Researcher: How can a small helical binder cover a site where greasy side chains lie among positive charges and exposed loop backbone? The target is a pyridoxamine 5'-phosphate oxidase N-terminal domain-containing protein from Candidatus Roizmanbacteria.

Target: MTLATASSSGTPWASPVYYCMDENNNFYFASSPKSRHMKNIESNNAASFAIFDSTAPEGKGCGVQGMGTVKKLNNLELLIGMKYYISTFLKMKPSMYKEKGFYRLYKLTPVKFYVTDNDSDVDKRIQVKLNA

Starting 87-residue minibinder: MTFREAIRDHIDFARRKVAEPGHDPDNYRQGIFMHSANLAEALVGEDNPLVQEMEAIVAKGTFTEDDVEEFFRLLKQALEEAWERQQ

Modelled complex:
Amino acid sequence: MTLATASSSGTPWASPVYYCMDENNNFYFASSPKSRHMKNIESNNAASFAIFDSTAPEGKGCGVQGMGTVKKLNNLELLIGMKYYISTFLKMKPSMYKEKGFYRLYKLTPVKFYVTDNDSDVDKRIQVKLNA
Amino acid sequence: MTFREAIRDHIDFARRKVAEPGHDPDNYRQGIFMHSANLAEALVGEDNPLVQEMEAIVAKGTFTEDDVEEFFRLLKQALEEAWERQQ
Repeated sequence: MTLATASSSGTPWASPVYYCMDENNNFYFASSPKSRHMKNIESNNAASFAIFDSTAPEGKGCGVQGMGTVKKLNNLELLIGMKYYISTFLKMKPSMYKEKGFYRLYKLTPVKFYVTDNDSDVDKRIQVKLNA
Repeated sequence: MTFREAIRDHIDFARRKVAEPGHDPDNYRQGIFMHSANLAEALVGEDNPLVQEMEAIVAKGTFTEDDVEEFFRLLKQALEEAWERQQ
């Protein structure tokens, strides 16, 4: 997932993050609290996102985009959600998380969520209805 | 789900994953242990002695069955300590 964040002055930053989802269309990702995108989130918790498989055949690609808010998981959310993260990334070696990589789990709650329909002759997006 | 139910759910999940057969069982176990120790660190802090002991086991990279049982003993204690702090 490409996460788009901005500083309090509006300077944009794009960050590729590994993610998983729950049954309610929320995104979970791990990041260092010291990363530029998490420093942006501390001052401005609004984010947008895009997911696109660039290896899909031309005309068969499907994309997801939207915007929402990012928060650090509370203790119960973290305890419940950690199994989804582990299950998604079970084959990732610990060495891929750098040295003693200090990370936290974050939740992106979408406010607007769109899927791309590539079956039409024009770039068309279908808005997904979300519970606030 | 209550906090105590979520503790049990995580430990049961992690024990099942550690017991699954794999191509490189120590590397697989190390990943599960690392994520579970990071969970505990987030809840009780990096300076907590239980977290430090768990991290020492993770750093071994190869795990006896005694290491597995000791890790889950420490994890359960750390997560229960997190629950007690909310009381």

Modeller: It has to combine nonpolar packing with suitable polar partners. All structures and outcomes here come from computation, not measurement.

Researcher: Binder Phe3, in helix 1, rests on target Asn75, Leu76 and Leu79. Does F3V improve binding?

Modeller: No, a regression is predicted. Valine only grazes the two leucines and is probably too short for this patch.

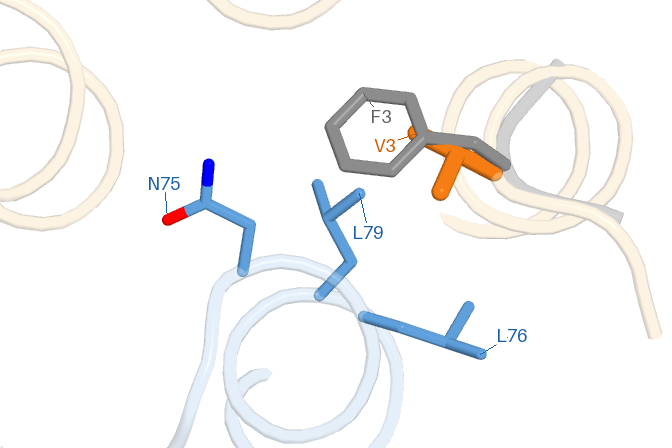
F3V beside target Asn75, Leu76 and Leu79, with the old side chain gray, the new orange and target residues blue. These views use one predicted model apiece and draw its polar contacts as dashes; the discussion ignores those that don't recur across predictions.

Researcher: Binder Gly31, in helix 2, brushes target Pro94. Does G31A outperform the incumbent, still the starting design?

Modeller: No, they are predicted to perform alike. The methyl reaches target Tyr97, apparently adding little, so glycine stays.

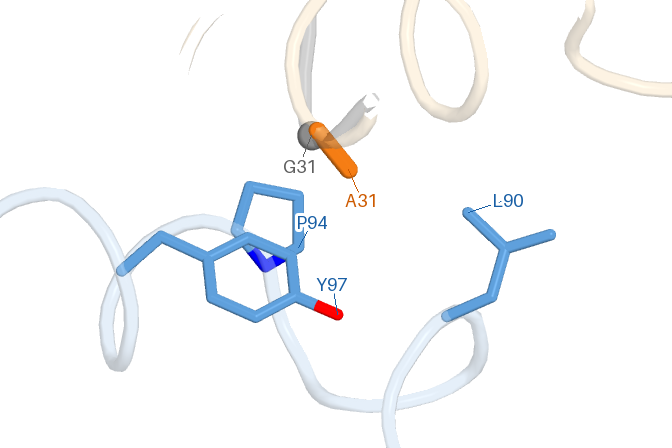
G31A with target Leu90, Pro94 and Tyr97.

Researcher: Binder His10, in helix 1, contacts target Met82, and binder Ala42, in helix 2, contacts target Arg104. Would H10M+A42K compromise the hold?

Modeller: Yes, that is the prediction. Methionine shifts to target Leu79, while lysine meets target Leu78 and Arg104. Crowding or repulsion beside the arginine could be responsible, but neither mutation is isolated.

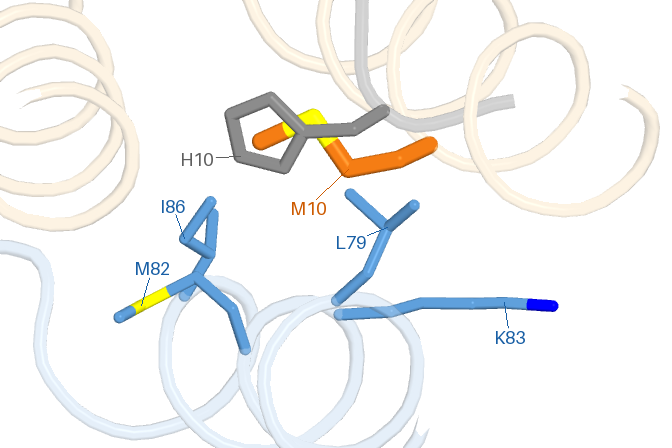
H10M with target Leu79, Met82, Lys83 and Ile86.

Researcher: Binder Glu41, in helix 2, lies against target Phe102. What happens to affinity with E41D?

Modeller: Predicted affinity rises, and E41D is kept. Aspartate forms a salt bridge with target Arg104; in this setting, the shorter side chain seems to position its charge better.

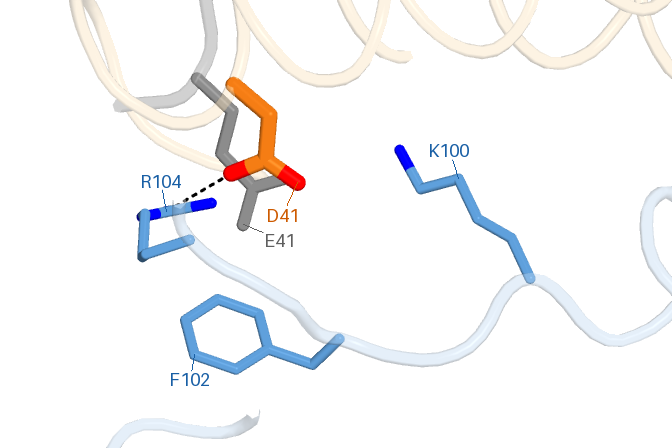
E41D with target Lys100, Phe102 and Arg104.

Researcher: Binder Glu55, in helix 3, pairs with target Lys100 in the starting design but has no steady partner in the incumbent. After E55N, is binding more or less avid?

Modeller: Neither; modelled binding looks unchanged. Asparagine also finds no lasting contact, suggesting the charge is dispensable. The incumbent stands.

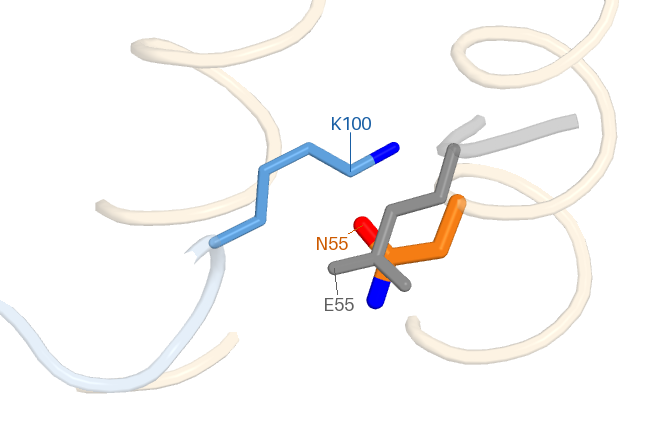
E55N with target Lys100.

Researcher: Binder Thr2, in the opening loop, grazes target Leu76, and binder Met34, in helix 2, lies on target Met92 and Tyr97. Which way does T2W+M34H shift affinity?

Modeller: Downward, by prediction. Tryptophan gains no real contact, and histidine trades methionine's partners for target Tyr103. Losing that flexible nonpolar packing may be the cost, though either mutation could contribute.

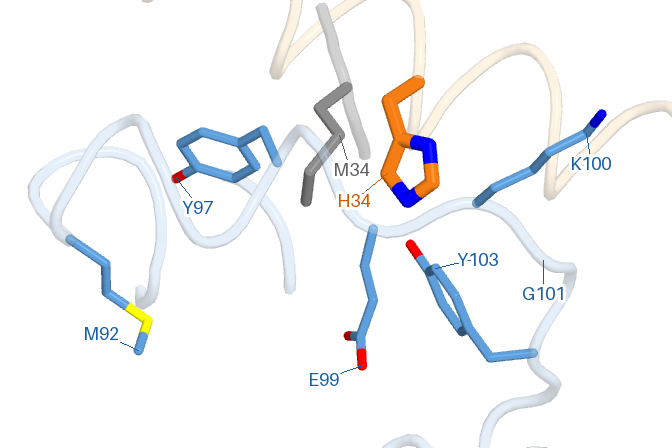
M34H with target Met92, Tyr97 and Tyr103.

Researcher: Binder Ile7, in helix 1, skims target Leu79, while binder Glu55 remains unpaired. Is I7T+E55L an improvement?

Modeller: No, computed binding is neither better nor worse, and neither mutation is kept. Threonine still skims that leucine, and binder Leu55 reaches target Phe102, perhaps too peripherally to matter.

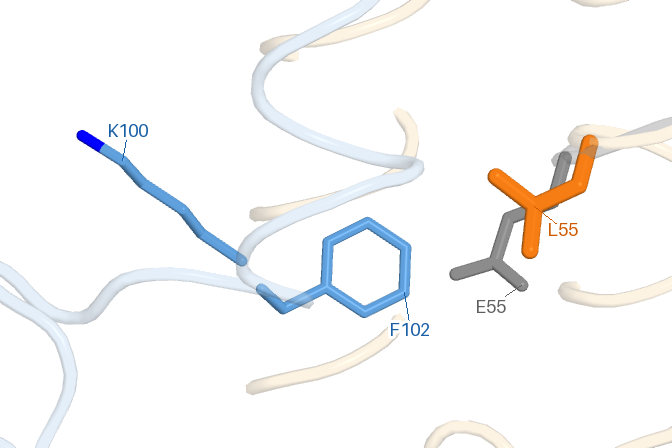
E55L with target Lys100 and Phe102.

Researcher: Binder Phe3 still covers target Asn75, Leu76 and Leu79, and binder Asp9, in helix 1, forms a salt bridge with target Lys83. Does F3L+D9N outperform the incumbent?

Modeller: Yes, it is predicted to, and both mutations carry forward. Leucine retains target Asn75 and Leu76, and binder Ile7 settles onto target Leu79. The salt bridge and some other packing disappear, so helix 1 may sit better, but the contacts don't clearly explain the gain.

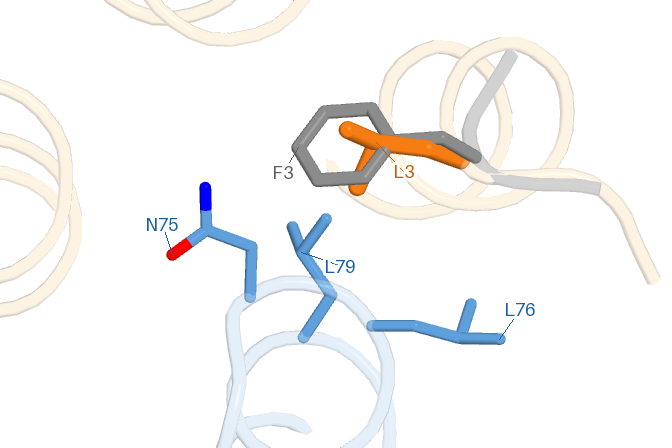
F3L with target Asn75, Leu76 and Leu79.

Researcher: Binder Phe13, in helix 1, contacts target Lys83 and Ile86. In helix 2, binder Asn38 hydrogen-bonds to the backbone of target Gly101 and Tyr103, and binder Leu39 nestles against target Leu78, Leu79 and Met82. Would F13Y+N38A+L39I compromise the hold?

Modeller: Yes, severely, in the prediction. No reliable bound arrangement emerges. Alanine cannot make asparagine's side-chain hydrogen bonds, a plausible cause, but the blame may be shared.

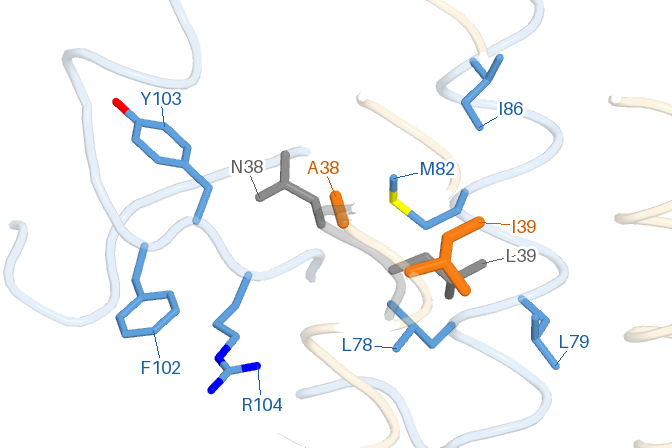
N38A+L39I with target Leu78, Leu79, Met82 and Tyr103.

Researcher: Binder Asn38 also leans on target Tyr103 while making those backbone bonds. What happens to affinity with N38I alone?

Modeller: Computed affinity falls sharply. Isoleucine touches target Phe102 and Tyr103, but nonpolar contact apparently cannot replace the hydrogen bonds.

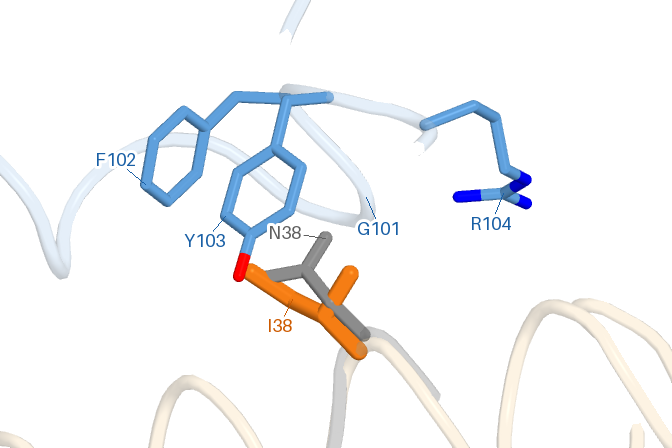
N38I with target Gly101, Phe102 and Tyr103.

Researcher: Binder His35, in helix 2, sits against target Tyr85 and Ile86, hydrogen-bonding to target Tyr103 and the Phe89 backbone. Binder Leu39 occupies its nonpolar patch. After H35R+L39K, is binding more or less avid?

Modeller: Far less avid, the prediction suggests, with no trustworthy placement of the binder. Burying positive charges against a largely nonpolar surface is probably costly, though their separate effects are unknown.

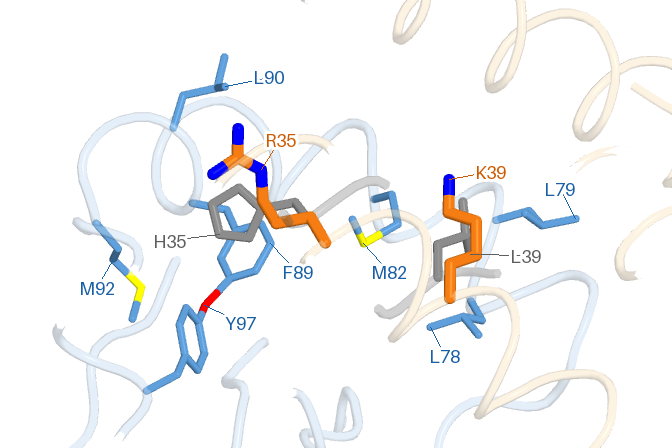
H35R+L39K with target Leu78, Leu79, Met82 and Phe89.

Researcher: Binder Met1, in the opening loop, brushes target Leu76; binder Phe13 contacts target Lys83 and Ile86; binder Leu39 contacts target Leu78, Leu79 and Met82. Which way does M1I+F13Y+L39M shift affinity?

Modeller: Steeply downward, as modelled. Isoleucine remains marginal, tyrosine loses target Ile86, and methionine keeps leucine's partners. The added hydroxyl or a changed shape at position 39 may disturb the fit.

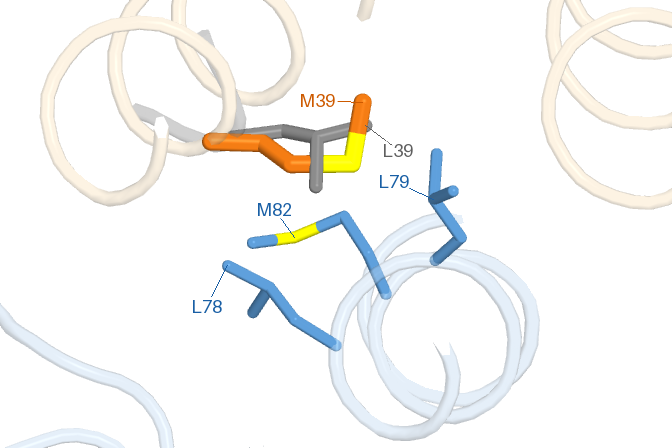
L39M with target Leu78, Leu79 and Met82.

Researcher: Early in helix 2, binder Asn27 and Gly31 only skim the target loop from Leu90 to Lys93, while binder Tyr28 contacts target Lys91. Is N27L+Y28E+G31N an improvement?

Modeller: Yes, a predicted improvement, and it becomes the incumbent. Leucine lies along target Lys91, Lys93 and Pro94, and glutamate against target Leu90 and Lys91. Asparagine hydrogen-bonds to target Tyr97 and the backbone of target Phe89, Leu90 and Met92. Satisfying that backbone plausibly helps, but the credit belongs to the set.

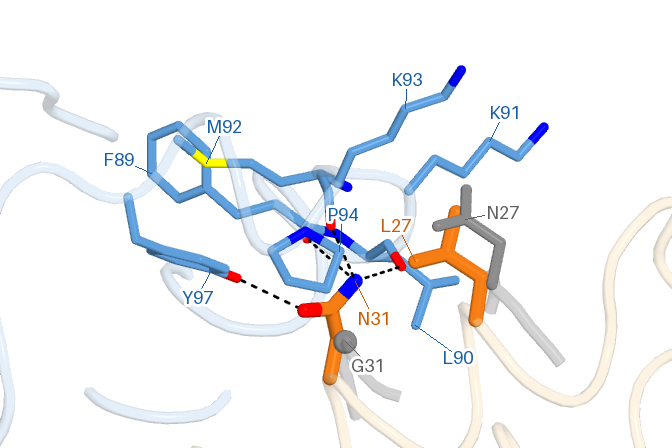
N27L+G31N with target Phe89 through Pro94 and Tyr97.

Researcher: Binder Ala42 still sits against target Arg104. Does A42Y outperform the incumbent?

Modeller: No, it is predicted to underperform badly. Tyrosine adds contacts with target Lys72 and Leu78, but binder Asn31 loses its bond to the target Phe89 backbone. The bulk may push helix 2 out of position.

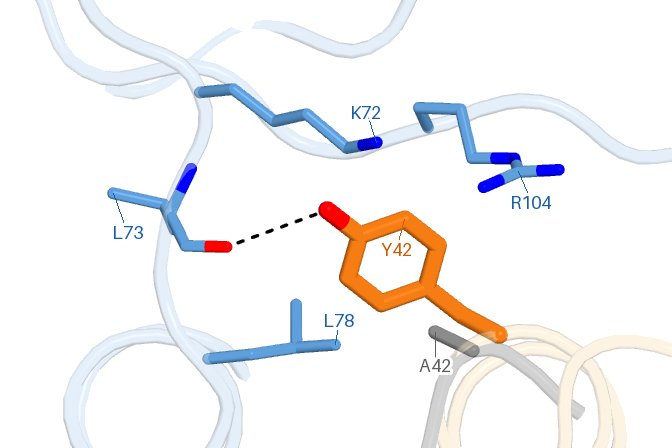
A42Y with target Lys72, Leu78 and Arg104.

Researcher: Binder Ala6 and His10, in helix 1, both touch target Leu79, and binder Met34 touches target Tyr97. Would A6F+H10N+M34F compromise the hold?

Modeller: Yes, a large loss is expected. Binder Phe6 reaches target Ile80, asparagine bonds to the target Leu79 backbone, and binder Phe34 meets target Tyr97, Phe102 and Tyr103. Yet binder Leu3 leaves target Asn75 and Leu76, so the rings may displace existing packing.

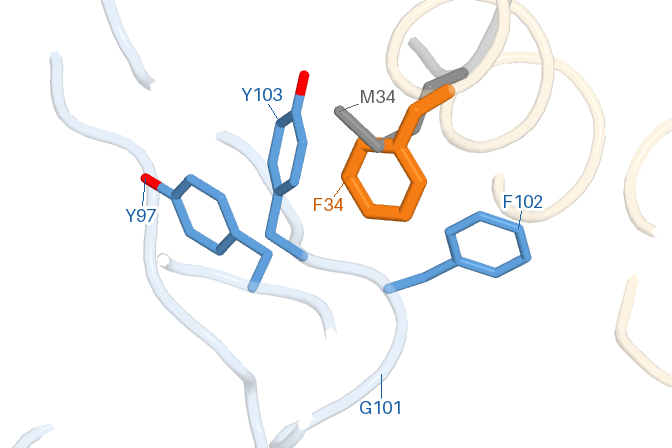
M34F with target Tyr97, Phe102 and Tyr103.

Researcher: Binder His10 touches target Leu79, binder His35 hydrogen-bonds to target Tyr97 and Tyr103, and binder Asp41 pairs with target Arg104. What happens to affinity with H10F+H35N+D41E?

Modeller: Predicted affinity holds steady, so the incumbent stays. Phenylalanine spreads across target Leu79, Met82, Lys83 and Ile86. Asparagine keeps the bond to target Tyr103 but loses Tyr97, and glutamate preserves the salt bridge. Gains and losses may cancel.

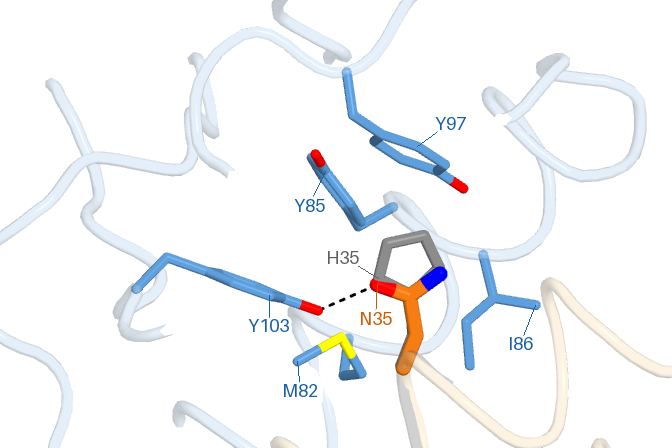
H35N with target Tyr85, Ile86, Tyr97 and Tyr103.

Researcher: Which design is best overall?

Modeller: The one carrying F3L+D9N+N27L+Y28E+G31N+E41D, with a confidently modelled interface and far better predicted binding than the start: MTLREAIRNHIDFARRKVAEPGHDPDLERQNIFMHSANLADALVGEDNPLVQEMEAIVAKGTFTEDDVEEFFRLLKQALEEAWERQQ

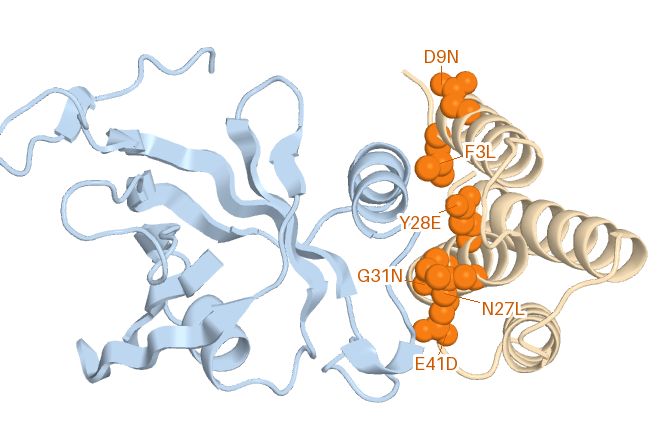
The final complex, with the target pale blue, the binder pale orange and side chains changed from the start as orange spheres.

Researcher: What does this target want from a binder?

Modeller: The predictions favor nonpolar packing on the target's helical face, through binder Leu3, Phe13 and Leu39, and polar partners along its loops. Binder Asn38 has the clearest support as a backbone hydrogen-bonder, while Asn31 is favored together with Leu27 and Glu28. Position 35 suits a compact hydrogen-bonding side chain, and position 41 an acid paired with target Arg104. Position 55 is tolerant.

They disfavor valine at binder position 3, a nonpolar residue at 38 and bulk at 42. Less certainly, because the mutations come in groups, they also disfavor positive charges at 35 and 39, tyrosine at 13, and rings replacing binder Ala6 or Met34.